# Editing a minibinder against the flagellar export chaperone FliS

Target, FliS from Acidithiobacillus: MPQPSQSPIHYQQPECSQENGTQLMQLGLEGVEAYLLRIRTALERRDYAAKKVAIDRVEHLVQHLLLRLEEQTSRERMIQLDRLYRYLLLKLAYCNMFNDLDALKRCDLVVQDLRLEWSCLHEKAQHGQIPRMIDFNDMLGA

Starting binder, 65 residues: DSSIRRIRRRGIRILIKLIRRLRALGDAADSGSPANAEKFFKVAKRILRLIARLSRFLDRILERA

Predicted starting complex, target first:
Amino acid sequence: MPQPSQSPIHYQQPECSQENGTQLMQLGLEGVEAYLLRIRTALERRDYAAKKVAIDRVEHLVQHLLLRLEEQTSRERMIQLDRLYRYLLLKLAYCNMFNDLDALKRCDLVVQDLRLEWSCLHEKAQHGQIPRMIDFNDMLGA
Amino acid sequence: DSSIRRIRRRGIRILIKLIRRLRALGDAADSGSPANAEKFFKVAKRILRLIARLSRFLDRILERA
Repeated sequence: MPQPSQSPIHYQQPECSQENGTQLMQLGLEGVEAYLLRIRTALERRDYAAKKVAIDRVEHLVQHLLLRLEEQTSRERMIQLDRLYRYLLLKLAYCNMFNDLDALKRCDLVVQDLRLEWSCLHEKAQHGQIPRMIDFNDMLGA
Repeated sequence: DSSIRRIRRRGIRILIKLIRRLRALGDAADSGSPANAEKFFKVAKRILRLIARLSRFLDRILERA
């Protein structure tokens, strides 16, 4: 018994590399959201030691996601996403400098936008062919 | 194309350094050193302007490519 209704499209966009990266980006953004909650709690309690730790952790995580962005999406999508990640880093720094809960709110909204963008890209990556895990060879100097 | 990616990565690393400097100012302000609050604010504003200029530069080189 064929089940073709689950495959509405033929193979058109081999985005195996983007599919793996999309899932990693989504997981990373879940981590970012967890740290943003910790920062909010720390700011509400004026626990600046806890804030400092959470800010350090989320900055490193966001920096990692930003630097790997060019490996995880097309150049066209990269431009829009790159701007959002840079804005997030800037607002995190602003939040840390002024202990500004409004800046933290902006961070939450940007992360929500980023999650939607990566969720959309994940769905597109699932239209085409089997993911190509072979991109491990890009470490050979590509 | 390869040179554009190299320029992007270099620009992002400079941005990260500026953000780390801004964070250090915030950490110092949290330590209760208010005597230099205006000085910290002035330095922070300058760093924020540099970050904005670098970010606009990155936007332009990425859109051109």

The site was largely helical. On the target, a hydrophobic stretch (Leu89, Leu90, Ala93, Tyr94, Met97, Phe98) and the pair Leu66 and Leu67 were accompanied by acidic residues (Asp56, Glu59, Glu70, Asp82) and basic ones (Lys51, Lys52, Arg75, Arg83, Arg86). The binder met them with two helices, the first supplying arginines to the acidic groups.

All structures and outcomes here were predicted computationally, and none was tested by experiment. Each variant added binder edits to the working design, meaning the best design up to that point, and was compared with it.

## 1. p.Asp1Met and p.Lys45Phe

Under these edits, the predicted interface became neither stronger nor weaker. The binder's N-terminal residue gave up its salt bridge to target Arg75, while Phe45, in helix 2, reached target Phe98 where lysine had found no lasting partner. The changes may have cancelled, or both mattered little. Neither was kept.

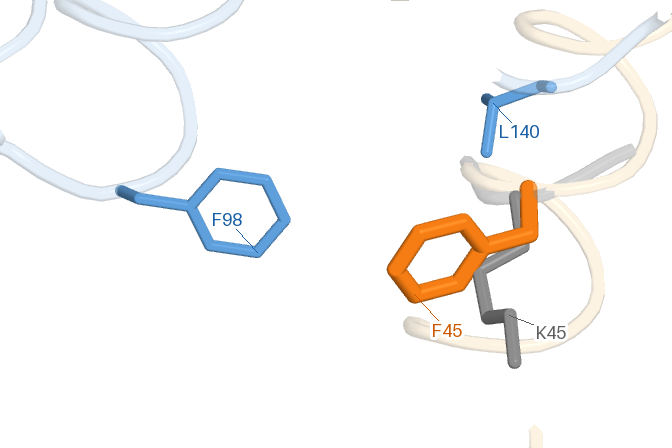
Binder edit p.Lys45Phe near target Phe98 and Leu140, with the old side chain gray, the new one orange and target residues blue. Dashes in these pictures mark polar contacts in a single prediction; the text goes by what most predictions agree on, which may be fewer bonds.

## 2. p.Ala44Phe and p.Ser55Val

Following these helix 2 edits, the complex showed improved predicted binding. Binder Ala44 had reached only target Met97, whereas phenylalanine spread across Ala93, Tyr94, Met97 and Phe98. Binder Val55 replaced serine's hydrogen bonding to target Arg86 with nonpolar contact. Fuller coverage of the hydrophobic patch was a plausible cause, though neither edit was tried alone. This became the working design.

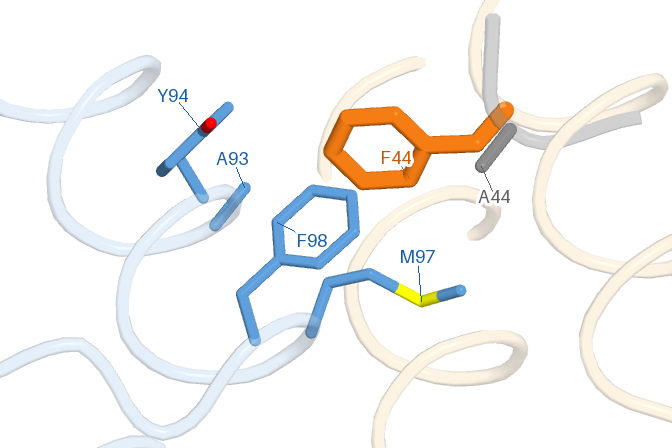
Binder edit p.Ala44Phe with target Ala93, Tyr94, Met97 and Phe98.

## 3. p.Arg9Trp and p.Ile12Phe

These helix 1 edits made modelled binding weaker. Binder Trp9 offered target Glu70 a hydrogen bond in place of arginine's salt bridge. Binder Phe12 stayed against target Leu66 and Leu67 and added Gln63. The lost charge pair or the extra bulk could have been responsible, and both edits were dropped.

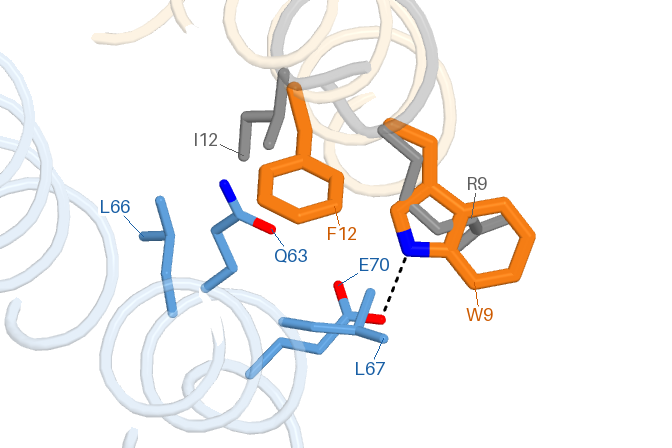
Binder edits p.Ile12Phe and p.Arg9Trp with target Gln63, Leu66, Leu67 and Glu70.

## 4. p.Arg9Tyr and p.Asp30Glu

In the predictions, this pair appeared to compromise binding severely. Binder position 9 left target Glu70 for Leu67. Further along helix 1, Glu30 retained aspartate's links to target Lys51 and Asn99 and added a salt bridge to Lys52, but no longer rested against Tyr48. Side-chain length may have mattered there as well as charge. The variant was discarded.

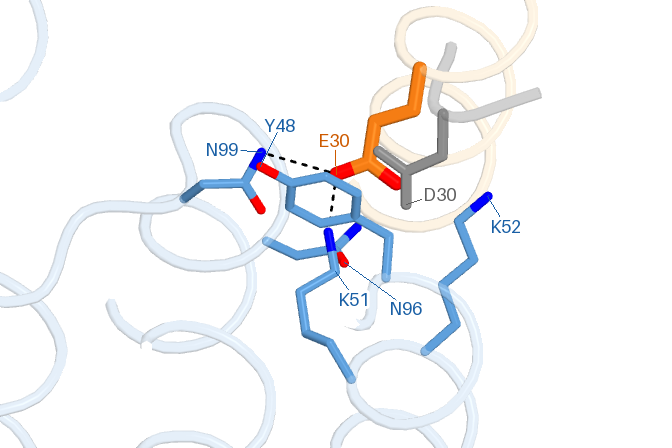
Binder edit p.Asp30Glu with target Tyr48, Lys51, Lys52 and Asn99.

## 5. p.Arg9Thr, p.Ile16Tyr and p.Arg20His

This variant was expected to bind far more weakly than the working design. Binder Thr9 lost the salt bridge to target Glu70, and His20 lost arginine's faint contact with target Gln63. Binder Tyr16 left target Leu67 for the polar Glu59 and His60, hydrogen bonding to the latter. Those additions apparently could not compensate, and nothing was retained.

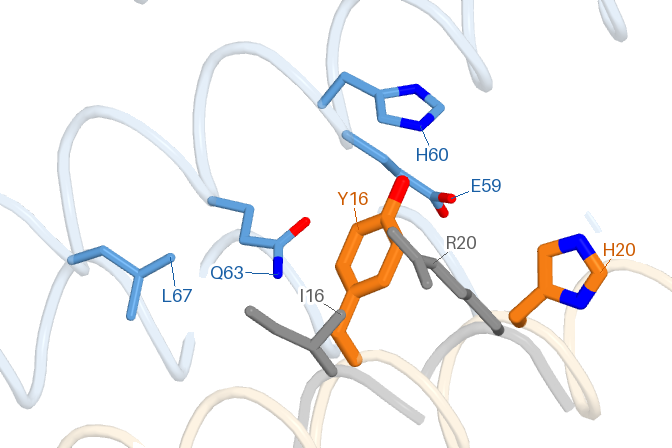
Binder edits p.Ile16Tyr and p.Arg20His with target Glu59, His60, Gln63 and Leu67.

## 6. p.Phe41Leu and p.Glu63Phe

Under these helix 2 edits, the computed interface stayed about as strong. Binder Leu41 still met target Phe98, suggesting that a ring was unnecessary there. Binder Phe63 exchanged a salt bridge with target Arg83 for packing against Ile79 and Arg83. The working design stood.

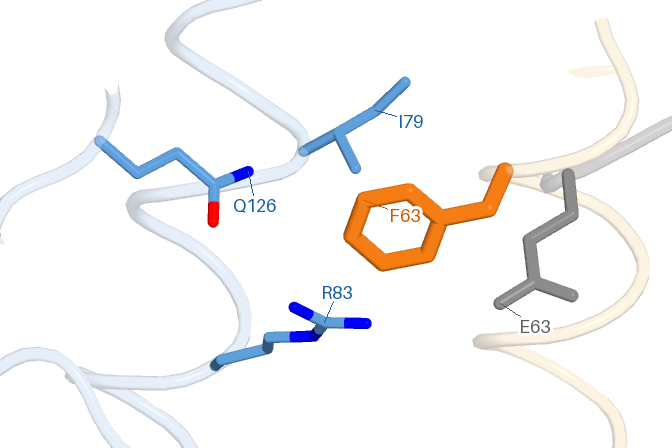
Binder edit p.Glu63Phe with target Ile79 and Arg83.

## 7. p.Arg8Ser, p.Ile12Phe and p.Arg23Asn

Following these helix 1 edits, predicted binding was greatly impaired. Binder Arg8 had formed salt bridges to target Glu70 and Asp82, and binder Arg23 to target Asp56 and Glu59, which short, neutral replacements could not do. The variant could not be placed reliably, so its contacts, including those of binder Phe12, were unknown. It was set aside.

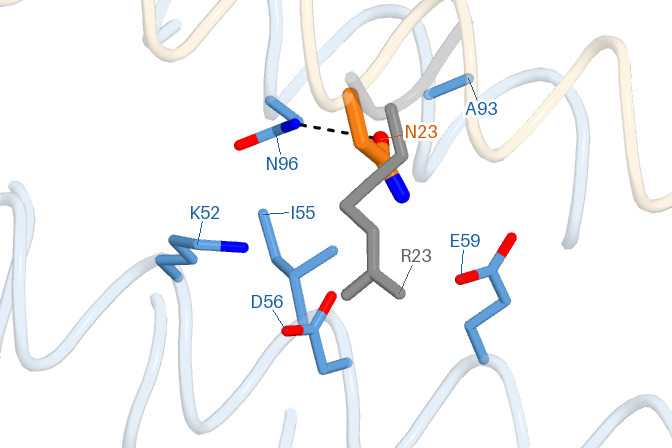
Binder edit p.Arg23Asn with target Ile55, Asp56, Glu59 and Asn96.

## 8. p.Arg23His, p.Phe44Tyr and p.Leu62Gln

These edits made modelled binding essentially no different. Binder His23 surrendered the salt bridges to target Asp56 and Glu59, settling against Ala93 and Asn96. Binder Tyr44 stayed on target Met97 and Phe98 and hydrogen bonded to the Met139 backbone, while binder Gln62 bonded to target Asp82. Binder Arg20 took up a salt bridge to target Glu59, perhaps offsetting the loss. The edits were not adopted.

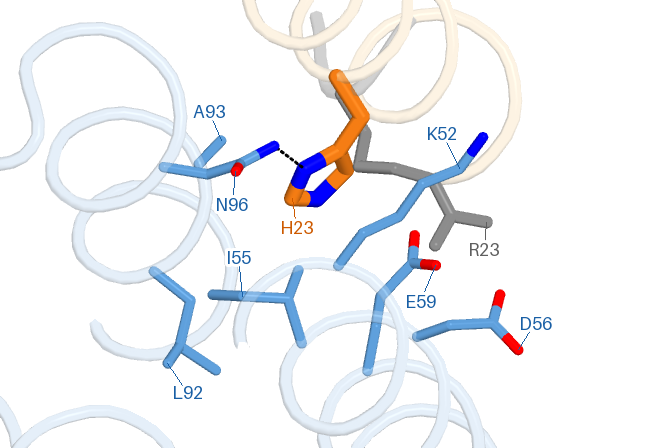
Binder edit p.Arg23His with target Asp56, Glu59, Ala93 and Asn96.

## 9. p.Arg5His, p.Phe44Met and p.Glu63Lys

As modelled, this combination appeared to compromise binding. Binder Met44 held target Met97 and Phe98 but released Ala93 and Tyr94. Binder Lys63 put a positive charge beside target Arg83, turning a salt bridge into likely repulsion. Binder His5 remained against target Glu70 and added Met78, making it a less obvious cause. All were dropped.

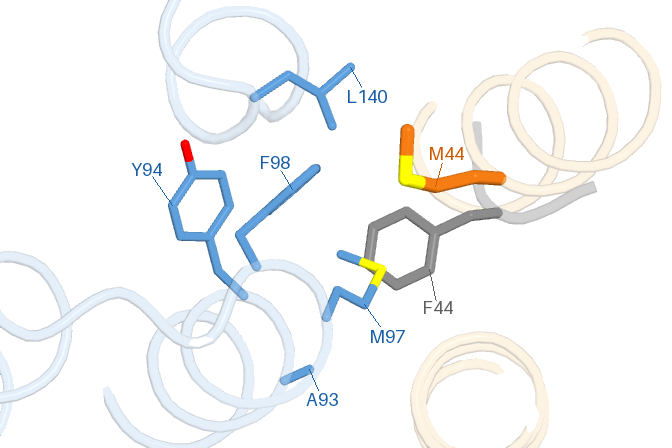
Binder edit p.Phe44Met with target Ala93, Tyr94, Met97 and Phe98.

## 10. p.Arg9Lys and p.Phe40Met

This variant was expected to bind about as tightly as the working design. Binder Lys9 preserved the salt bridge to target Glu70, consistent with positive charge being the useful feature there. Binder position 40 only grazed target Met97 with either side chain. The working design was unchanged.

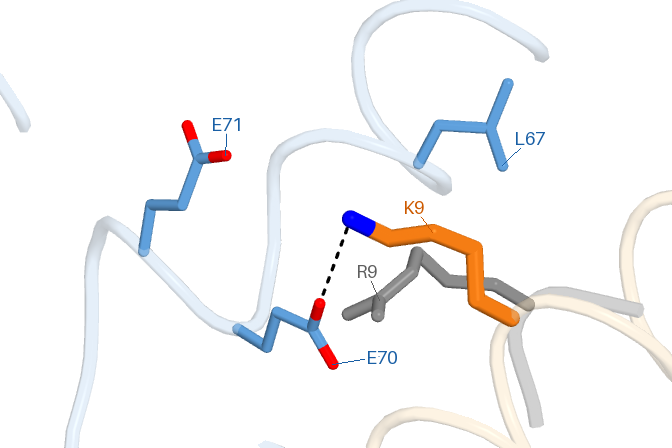
Binder edit p.Arg9Lys with target Leu67, Glu70 and Glu71.

## 11. p.Ile16Leu, p.Ile19His and p.Val55Asn

Under these edits, the predicted interface became stronger. Binder Leu16 kept target Gln63 and Leu67, and binder His19 kept target Leu89 and Leu90, so their contacts explained little. The amide of binder Asn55 restored hydrogen bonding to target Arg86, and binder Leu58 came back against that arginine. This may have helped, although no edit was isolated. All three entered the working design.

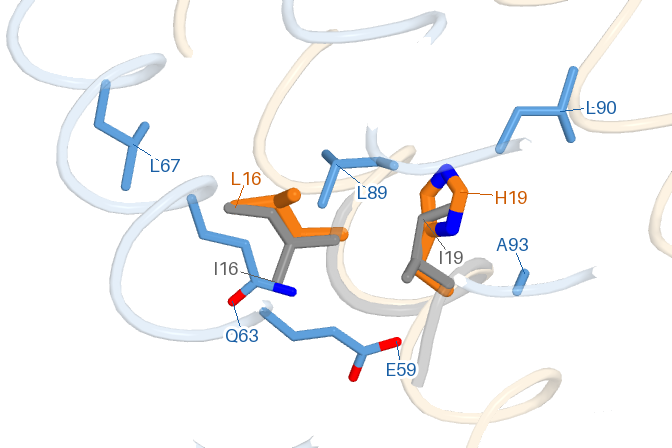
Binder edits p.Ile19His and p.Ile16Leu with target Gln63, Leu67, Leu89 and Leu90.

## 12. p.Gly26Ala and p.Leu48Ile

Following this pair, the complex showed improved computed binding. Binder Ala26 nestled against target Asn96 and Met97, which glycine had only skimmed; alanine also generally stabilizes helices. In helix 2, Ile48 engaged target Tyr94, whereas leucine had merely brushed Leu90. Binder Asp27 also gained a salt bridge to target Lys52. A closer fit around the hydrophobic patch seemed likely, and both edits were carried forward.

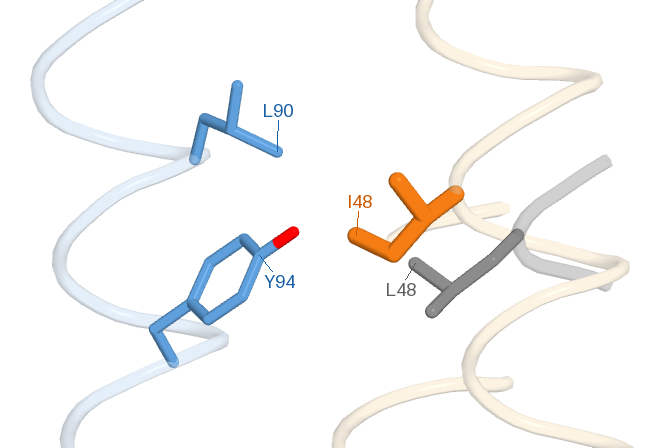
Binder edit p.Leu48Ile with target Leu90 and Tyr94.

## 13. p.Ile4Ala, p.Leu16Gly and p.Ala52Asn

These edits left predicted binding much the same. Binder Ala4 lost a marginal contact with target Arg75, binder Gly16 scarcely reached target Gln63, and binder Asn52 traded packing against target Leu140 for a light touch on Leu90. The original contacts seemed dispensable, but the edits were not kept.

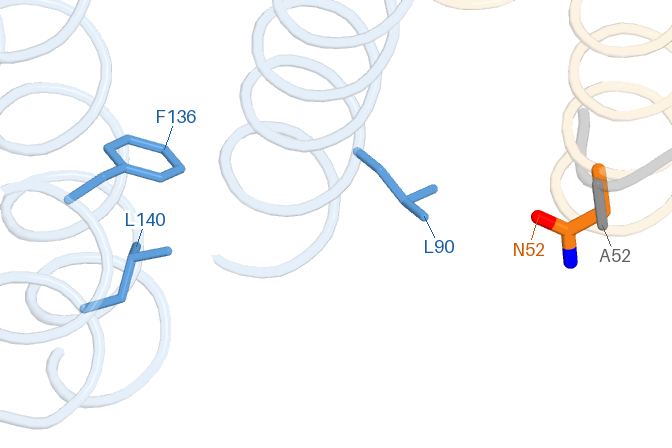
Binder edit p.Ala52Asn with target Leu90, Phe136 and Leu140.

## 14. p.Ile4Val, p.Asp30Glu and p.Phe41Asn

In the model, these edits appeared to compromise binding heavily. The binder shifted, and its Glu30 lost aspartate's salt bridge to target Lys51, hydrogen bond to Asn99 and close fit against Tyr48. Polar binder Asn41 hardly met the hydrophobic target Phe98. Either loss could have outweighed the closer contact of binder Val4 with target Arg75. The variant was rejected.

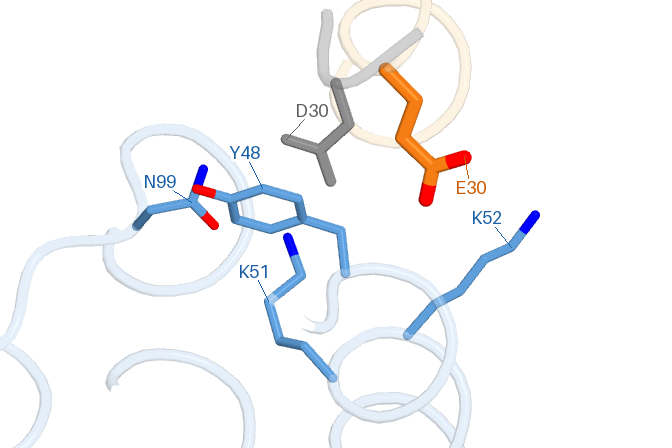
Binder edit p.Asp30Glu with target Tyr48, Lys51, Lys52 and Asn99.

## 15. p.Arg8Tyr and p.Phe41Ala

This variant was expected to bind more weakly than the working design. Binder Tyr8 kept target Met78 and hydrogen bonded to Asp82, but lacked arginine's salt bridges to Glu70 and Asp82. Binder Ala41 was apparently too short to reach target Phe98, and the binder's placement moved. Neither edit was retained.

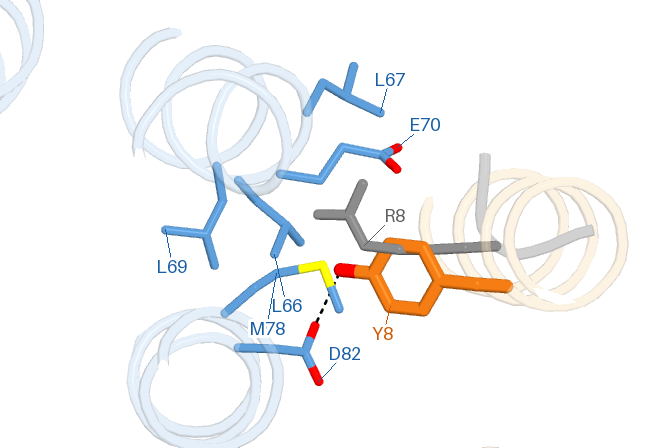
Binder edit p.Arg8Tyr with target Leu66, Glu70, Met78 and Asp82.

## 16. p.Phe44Met and p.Asn55Gln

Under these edits, the modelled interface became far weaker. Binder Met44 held only target Met97, losing the aromatic Tyr94 and Phe98. Binder Gln55 still hydrogen bonded to target Arg86 but lost Phe136. As in variant 9, methionine seemed a poor substitute for a ring, though the longer amide may have contributed. Both edits were dropped.

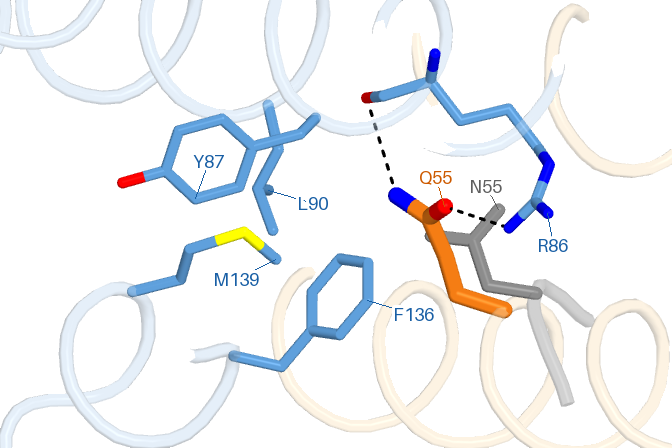
Binder edit p.Asn55Gln with target Arg86, Leu90 and Phe136.

## 17. p.Arg23Tyr and p.Ala65Glu

Following these edits, the complex showed impaired predicted binding. Binder Tyr23 lay against target Ile55, Glu59, Ala93 and Asn96 but forfeited the salt bridges to Asp56 and Glu59. Nearby binder Ala26, Asp27 and Asp30 each lost some packing, suggesting that the large ring disturbed this part of helix 1. The binder's terminal Glu65 gained a salt bridge to target Arg75, but the variant was not adopted.

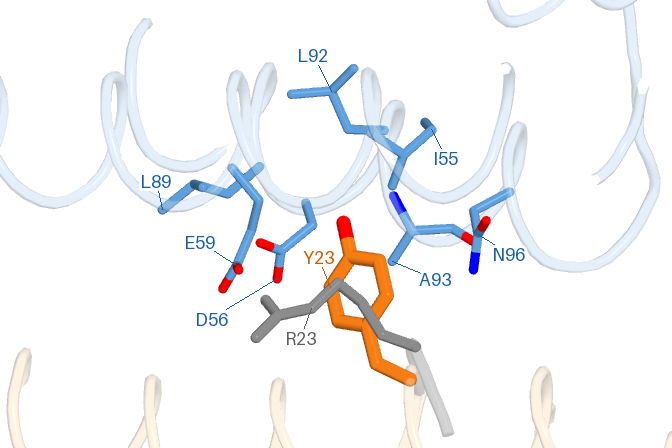
Binder edit p.Arg23Tyr with target Ile55, Asp56, Glu59, Ala93 and Asn96.

## The final design and what the predictions favored

Variant 12 was the best overall, with far better predicted binding than the start. Relative to the starting binder, it carried p.Ile16Leu, p.Ile19His, p.Gly26Ala, p.Ala44Phe, p.Leu48Ile and p.Ser55Asn, the last by way of valine.

Final binder: DSSIRRIRRRGIRILLKLHRRLRALADAADSGSPANAEKFFKVFKRIIRLIARLNRFLDRILERA

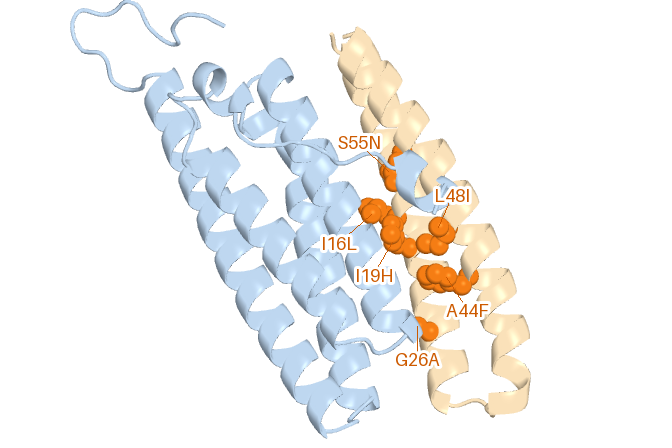
The final complex, with the target pale blue, the binder pale orange and side chains that differ from the start as orange spheres.

Because edits always came in groups, preferences at single positions remained inferences. Over target Tyr94, Met97 and Phe98, the predictions favored close hydrophobic coverage: an aromatic ring at binder position 44, phenylalanine or leucine at 41, and alanine at 26 together with isoleucine at 48. Opposite target Arg86, they favored binder Asn55, which arrived with Leu16 and His19.

Around that patch, they favored complementary charges: binder Arg8 for target Glu70 and Asp82, arginine or lysine at binder position 9 for target Glu70, and the short binder Asp30 for target Lys51. Binder Arg23 suited target Asp56 and Glu59, although histidine was tolerated in a variant where binder Arg20 took over a salt bridge.

The binder changes to avoid, as judged by the predictions, were uncharged residues at 8 or 9, phenylalanine at 12, tyrosine at 16, asparagine or tyrosine at 23, glutamate at 30, small or polar residues at 41, methionine at 44, glutamine at 55, and a positive charge at 63 beside target Arg83.